Editing a helical minibinder against an ArsR family regulator

A methionine sits in a loop between two helices of the target, with leucines and two aromatic strand residues nearby. This site belongs to an ArsR family transcriptional regulator from Planctomycetia, and the binder is an 85-residue minibinder with three helices. All structures and outcomes here are computed, so even a plausible effect on binding is only a prediction.

Target sequence: MTAAMSQPSEPSDVPGVDACASYLKALADPHRLQIIRALQQGAMSVSDIALLLELEIANASHHLRVLYHAQIVTTHKEGKFVYYDLNPAFLKSKAASSFDFGCCKFDLRNLE

Starting binder: SEDEELEREIERLREEVREYRIKVVGYQMYKSAVRQGEEGLAAILLKYGQTEEEYRRYKAEHDRLESEYIAALNRRRARRRAANQ

Computed backbone of the complex, before any changes:
């Protein structure tokens, strides 16, 4: 057994396997991919997404909460509505078709 | 008052931007669903399946209204800063 190592051996700019799996699990649902596709065009409220995709409000809210917990989306309040938007930390450009999680990239081009 | 009028303008612009955004997003997703043979999704989005020409008009109007909305928000921010001096 060794004494506790007193210094980290390398900085980590890339998420570990557990974080990467968490992002992929959040994306592994057809409705959540459709929601991501919608948000690529701009921020939307739960009610907007539910209307657009013909989902029950509770179902849309659940999916957005999963994406939010995984940090794939962010929120902001405008008037009485909470709006969801894609987290810019994972997008490379204004016309981005892929997410860069550091550990992996997820390309949405085939989902058009 | 002027502040009340600005708040009503912001509220009106927010709703107009929202209405056009839904149409813009709906068209884009409809075209993608049709292209990829997603029949169920395409059926849900059919009401947004307008012509390319009409889509371009909606997109232009959305962008114009969003610019006006942002400008109104900036005016509110400036008035609030002035009121705090």
């Amino acid at each position: 057994m060794t004494a506790a190592m007193s210094q980290p051996s390398e900085p980590s700019d890339v998420p570990g396997v557990d974080a990467c799996a968490s992002y992929l699990k959040a994306l592994a649902d057809p409705h959540r991919l459709q929601i991501i596709r919608a948000l690529q065009q701009g921020a939307m409220s739960v009610s907007d997404i539910a209307l657009l995709l013909e989902l029950e409000i509770a179902n849309a809210s659940h999916h957005l909460r999963v994406l939010y917990h995984a940090q794939i989306v962010t929120t902001h309040k405008e008037g009485k509505f909470v709006y969801y938007d894609l987290n810019p930390a994972f997008l490379k450009s204004k016309a981005a078709s892929s997410f860069d999680f550091g550990c992996c990239k997820f390309d949405l081009r085939n989902l058009e | 008052s002027e502040d009340e009028e600005l708040e009503r303008e912001i509220e009106r612009l927010r709703e107009e931007v929202r209405e056009y955004r839904i149409k813009v997003v709906g068209y884009q997703m409809y075209k993608s669903a049709v292209r990829q043979g997603e029949e169920g999704l395409a059926a849900i989005l059919l009401k947004y399946g307008q012509t390319e020409e009409e889509y371009r008009r909606y997109k232009a109007e959305h962008d114009r209204l969003e610019s006006e909305y942002i400008a109104a928000l900036n005016r509110r921010r400036a008035r609030r800063r002035a009121a705090n001096q």

Edits always name binder residues. Each mutant is made from the running best, initially the starting binder, and compared with it.

Problem. In helix 1, Q28 lies against target Q41 and hydrogen-bonds to it, while Q36 bonds to the backbone of target N110. What does Q28I+Q36S do?

Solution. The mutant is superior by the score and becomes the running best. I28 still rests on target Q41, and S36 just grazes target L111. Both hydrogen bonds seem dispensable, though neither edit can be credited alone.

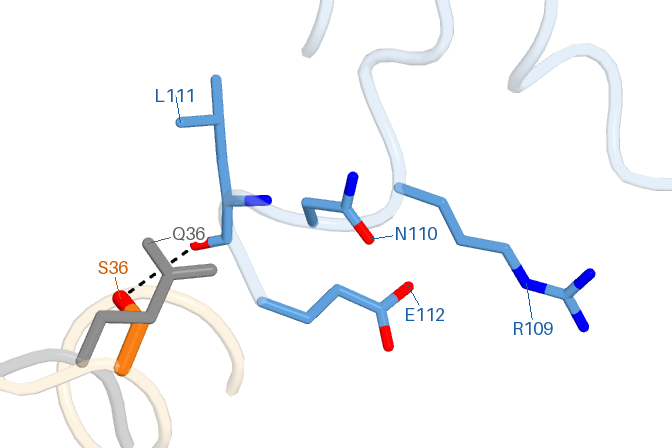
Q36S near target N110 and L111, with the old side chain gray, the new one orange and target residues blue. Here and below, any dashes link polar atoms that lie close in one sampled model; the text goes by what most predictions agree on, which may be fewer bonds.

Problem. Loop residue E38 has no lasting target contact, and K47 in helix 2 forms a salt bridge with target E54. How does E38V+K47F fare?

Solution. It is far inferior by the score, and cannot be placed reliably on the target. Phenylalanine cannot pair with a carboxylate, which may matter, as may the loop edit.

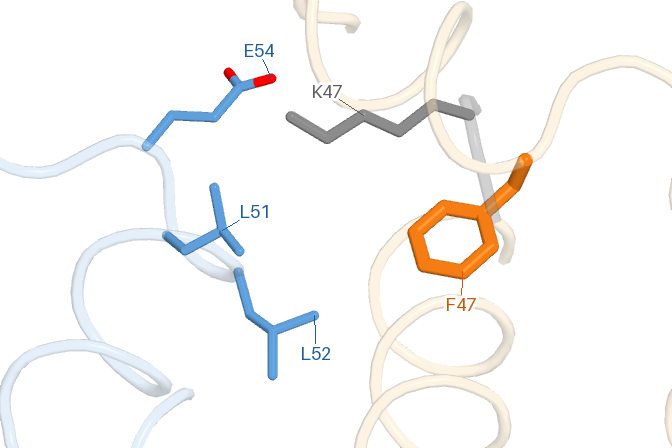
K47F beside target L51, L52 and E54.

Problem. In helix 2, I44 contacts target L53 and E54, and Y48 contacts target L52. What follows from I44T+Y48F?

Solution. By the score the two designs are about level, and the running best stays. T44 and F48 keep the same partners, and binder I22 now meets target L51. A smaller branched residue at 44 and a ring without its hydroxyl at 48 appear sufficient.

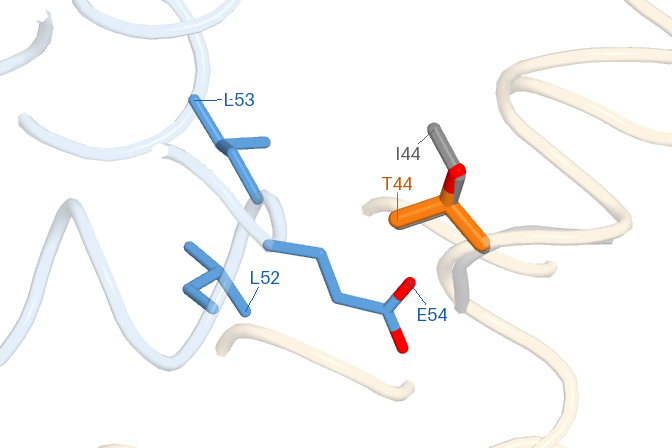
I44T with target L52, L53 and E54.

Problem. E11 in helix 1 has no regular partner, while L45 in helix 2 leans on target L52. How does E11K+L45I compare?

Solution. The score marks it as far inferior, and its placement is uncertain. Isoleucine branches closer to the backbone and may fit target L52 poorly, but the charge reversal could also contribute.

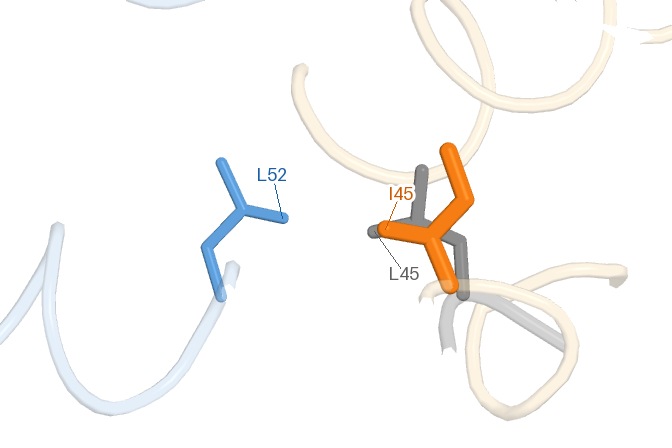
L45I next to target L52.

Problem. E38 lacks a stable contact, and I44 lies against target L53 and E54. What about E38V+I44M?

Solution. This mutant is far inferior by the score. V38 finds no partner and M44 keeps the old ones, so the contacts do not explain it. Both mutants carrying E38V fare badly, which makes that edit a suspect.

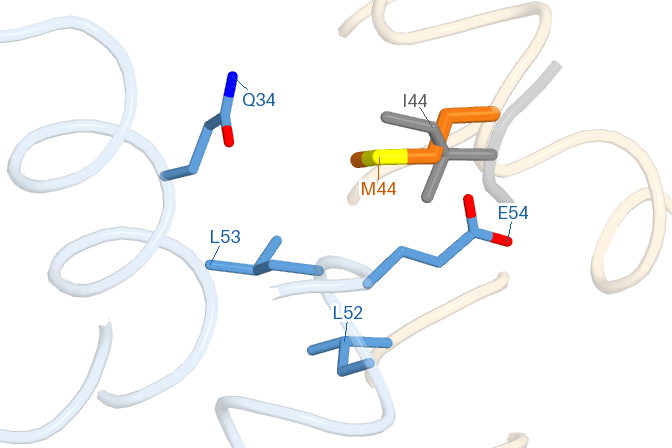
I44M among target Q34, L53 and E54.

Problem. I22 in helix 1 touches target D48, and L41 in helix 2 touches target Q34. Where does I22Y+L41I land?

Solution. Far inferior by the score, it yields no dependable model of the complex. The large ring may crowd the interface, or the altered branching at 41 may disturb it.

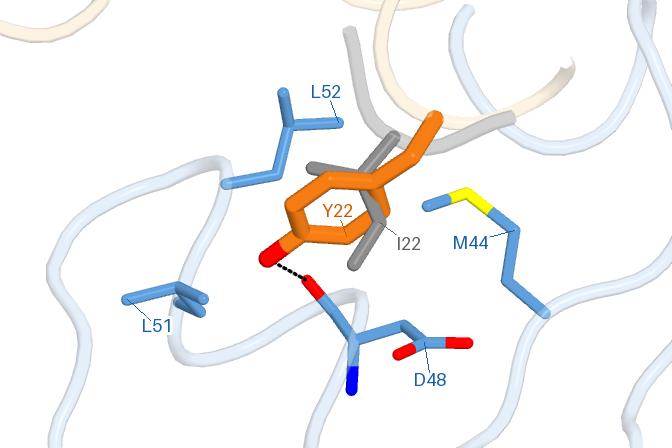
I22Y near target M44, D48 and L51.

Problem. V25 in helix 1 nestles against target A38 and Q41, and I28 also meets target Q41. What is the effect of V25L+I28V?

Solution. The result is far inferior by the score. L25 contacts target Q41 and M44 but leaves A38, V28 only brushes Q41, and binder M29 gains target L52. Enlarging one side chain while shortening its neighbour probably spoils a close fit.

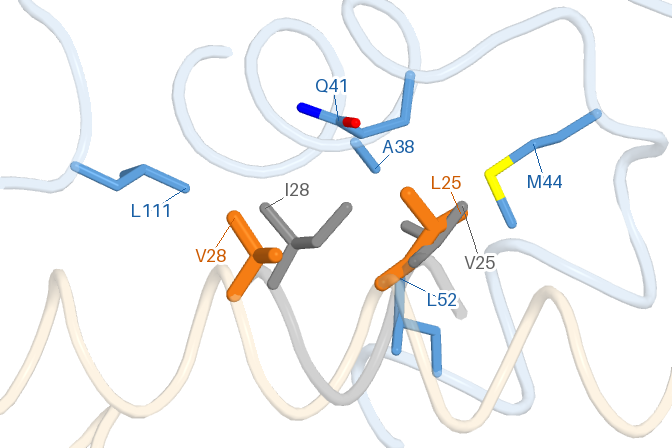
V25L and I28V around target A38, Q41 and M44.

Problem. E38 has no persistent partner, and L41 rests on target Q34. How does E38L+L41I perform?

Solution. It is inferior by the score. L38 skims target R37, L111 and E112, while I41 still meets Q34. Removing an acid near the target arginine may be the cost, consistent with both E38V mutants, but L41I could share the blame.

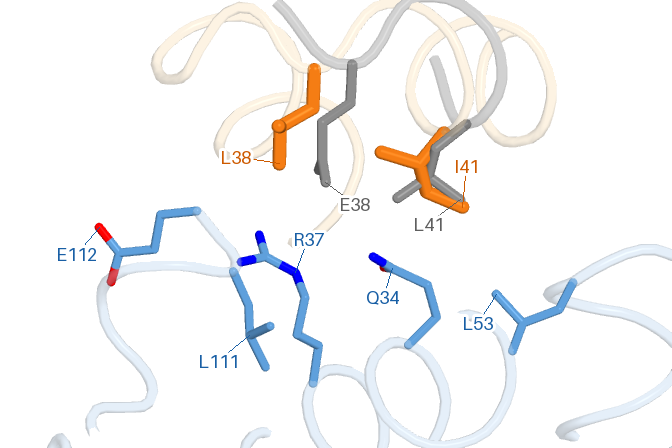
L41I and E38L with target Q34, R37 and L53.

Problem. R21 in helix 1 hydrogen-bonds to the backbone of target A43, and I44 contacts target L53 and E54. What comes of R21S+I44Y?

Solution. By the score this is far inferior, with no trustworthy binding arrangement. Serine is probably too short to reach that backbone, and tyrosine may be too bulky at 44.

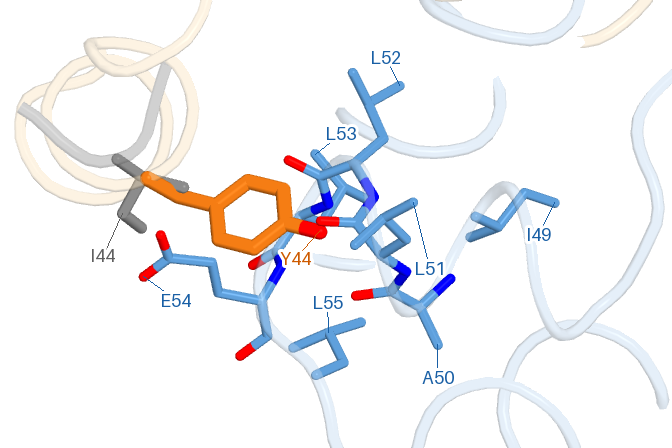
I44Y near target L52, L53 and E54, with the mutant overlaid on the running best's pose.

Problem. In helix 1, R14 lies along target E78 in a salt bridge, and R35 grazes target E112. What does R14H+R35H change?

Solution. The score is essentially unchanged, so the running best stands. H14 settles against target F81 and Y83 and hydrogen-bonds to Y83, while H35 has no lasting contact. The aromatic contacts may compensate for the lost salt bridge.

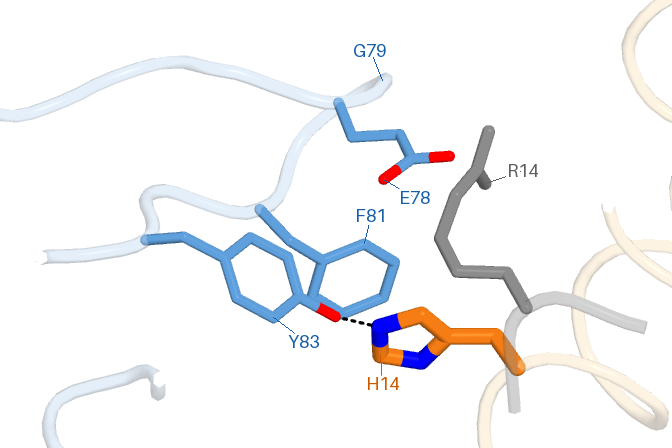
R14H with target E78, F81 and Y83.

Problem. V25 touches target A38 and Q41, and L41 touches target Q34. How does V25A+L41H turn out?

Solution. The mutant proves inferior by the score. A25 keeps only target Q41, and H41 hydrogen-bonds to target Q34. Binder R21 and V24 gain contacts around target Q41, but M29, I44 and L45 lose target R37, L53 and L52 respectively. The binder seems to shift at the expense of its hydrophobic packing.

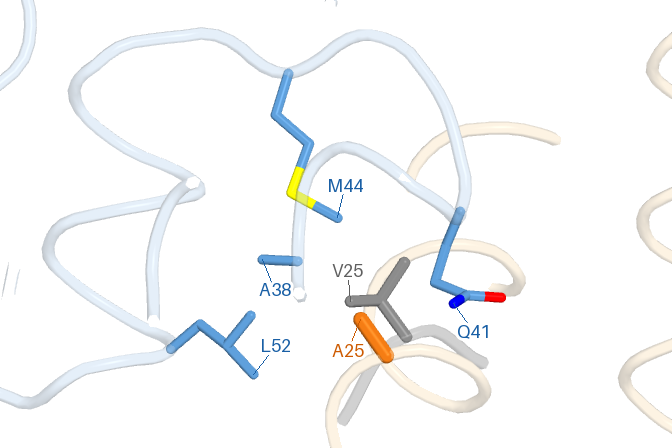
V25A facing target A38, Q41 and M44.

Problem. R14 pairs with target E78, and R21 bonds to the backbone of target A43. What happens with R14H+R21I?

Solution. It ranks far inferior by the score. H14 again engages target F81 and Y83, but I21 finds no partner. Binder R18 takes over the bond to target A43, E11 pairs with target K80, and Y69 loses its bond to target E78. Since R14H was tolerated earlier, losing the long, hydrogen-bonding R21 is the likelier cause.

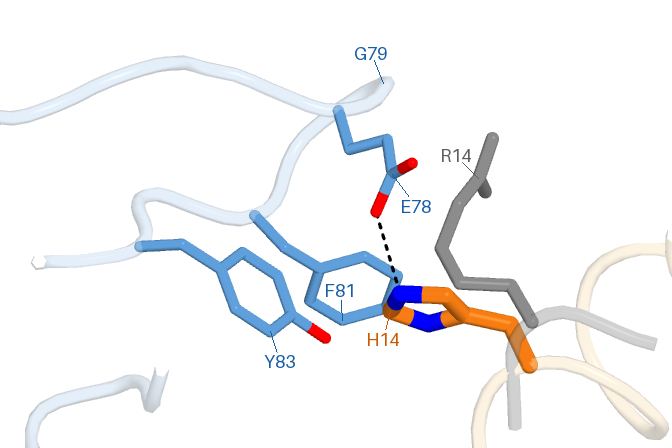
R14H beside target E78, G79, F81 and Y83.

Problem. In helix 1, R18 hydrogen-bonds to target S47, forms a salt bridge with target D48 and touches target F81, while S32 brushes target R37 and L111. How does R18M+S32E compare?

Solution. Superior by the score, it becomes the running best. M18 lies against target Y83, and E32 forms a salt bridge with target R37. Binder R14 gains target F81 and a hydrogen bond to Y83, while binder R76 pairs with target E78 as Y69 loses its bond there. Aromatic packing and the new charge pairs plausibly outweigh the losses, though the edits are not tested separately.

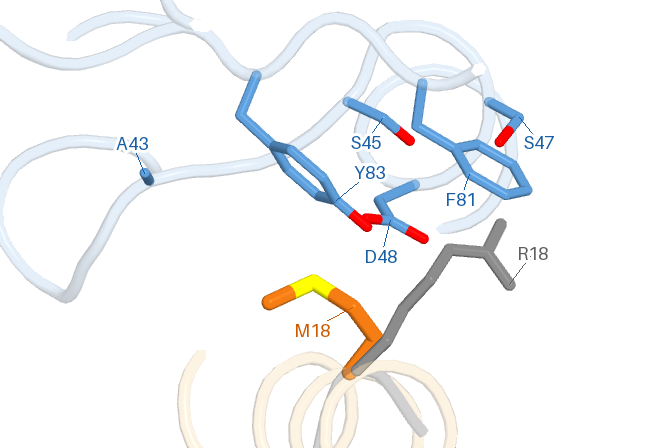
R18M among target S47, D48, F81 and Y83.

Problem. E11 now grazes target F81, and L45 rests on target L52. What does E11V+L45M bring?

Solution. The score rates it inferior. V11 has no stable contact, and M45 reaches target L52 and L53. Binder R14 trades target F81 for E78, and M29 trades target R37 for L53. These shifts may loosen the fit, but the responsible edit is unclear.

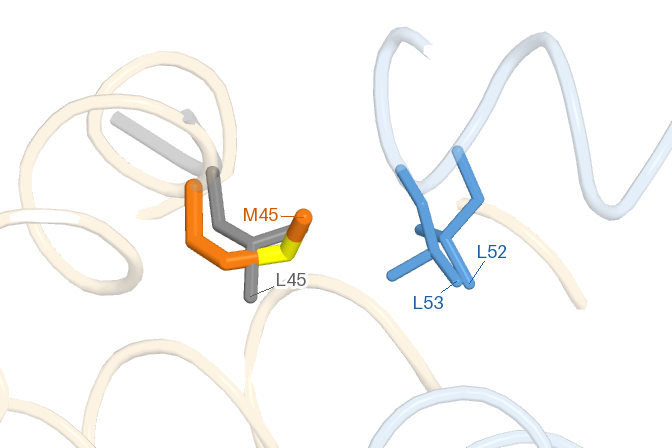
L45M against target L52 and L53.

Problem. I22 contacts target D48, and L73 in helix 3 lightly touches target E78. How does I22Y+L73K do?

Solution. This pair is far inferior by the score. Y22 spreads across target M44, D48 and L51, and K73 still only skims target E78. Both I22Y mutants fare badly, suggesting that the ring is too large despite its wider contact.

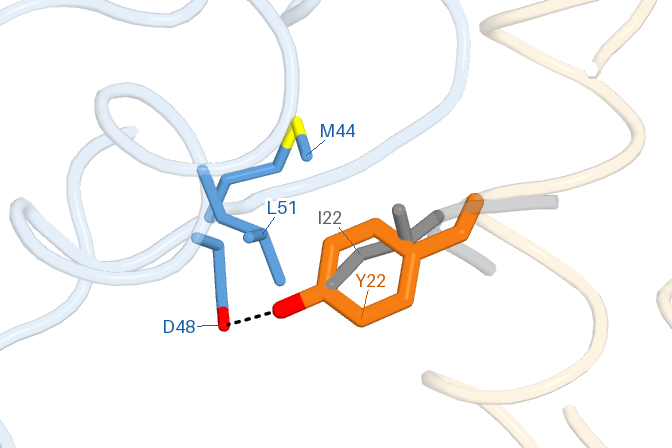
I22Y with target M44, D48 and L51.

Problem. V25 sits against target A38 and Q41, and I28 against target Q41. What results from V25D+I28T?

Solution. By the score it is far inferior, and its position on the target is unresolved. Burying aspartate beside an alanine is probably costly, and threonine offers less nonpolar surface than isoleucine.

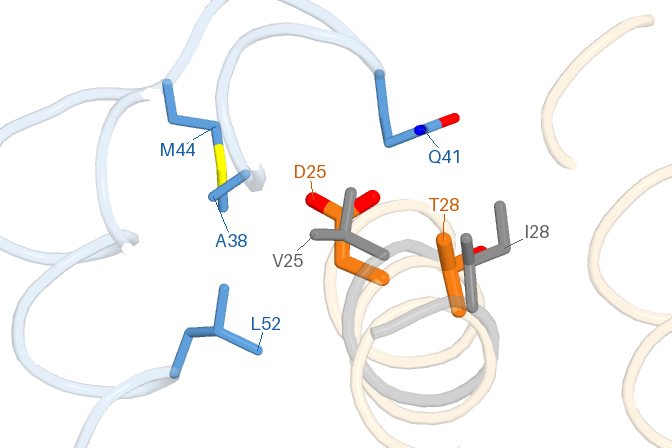
V25D and I28T near target A38, Q41 and M44, with the mutant overlaid on the running best's pose.

The best design overall carries Q28I+Q36S and R18M+S32E. It is far superior to the start by the score, and its interface is predicted with confidence.

Final binder: SEDEELEREIERLREEVMEYRIKVVGYIMYKEAVRSGEEGLAAILLKYGQTEEEYRRYKAEHDRLESEYIAALNRRRARRRAANQ

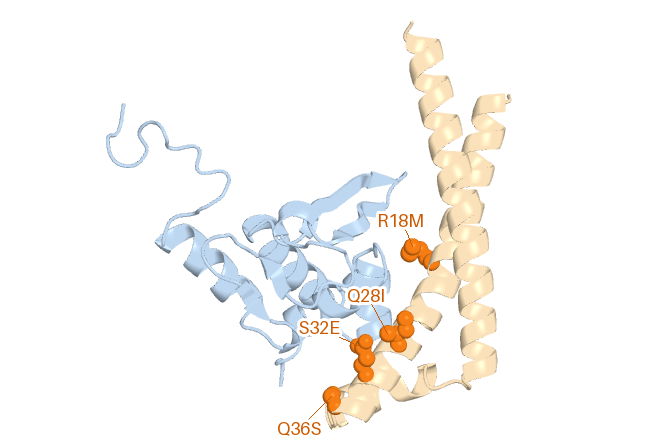
The final complex, with the target pale blue, the binder pale orange and side chains that differ from the start as orange spheres.

The predictions favor a closely fitted nonpolar centre. Binder V25, I28 and M29 cover target Q34, R37, A38 and Q41, with I22 against target D48. From helix 2, L41 meets target Q34, and I44, L45 and Y48 cover target L52 to E54. Threonine at 44 and phenylalanine at 48 appear tolerated.

Around this centre, the models favor binder R21 reaching the backbone of target A43, acids at 32 and 38 pairing with target R37, K47 pairing with target E54, and R76 with target E78. Target F81 and Y83 suit arginine or histidine at 14, with methionine at 18 against Y83.

Because every edit comes paired, the cautions are inferences. The predictions disfavor tyrosine at binder position 22, long or bulky residues at 44, a change of size or charge at 25, replacement of the leucines at 41 and 45, and loss of R21 or E38.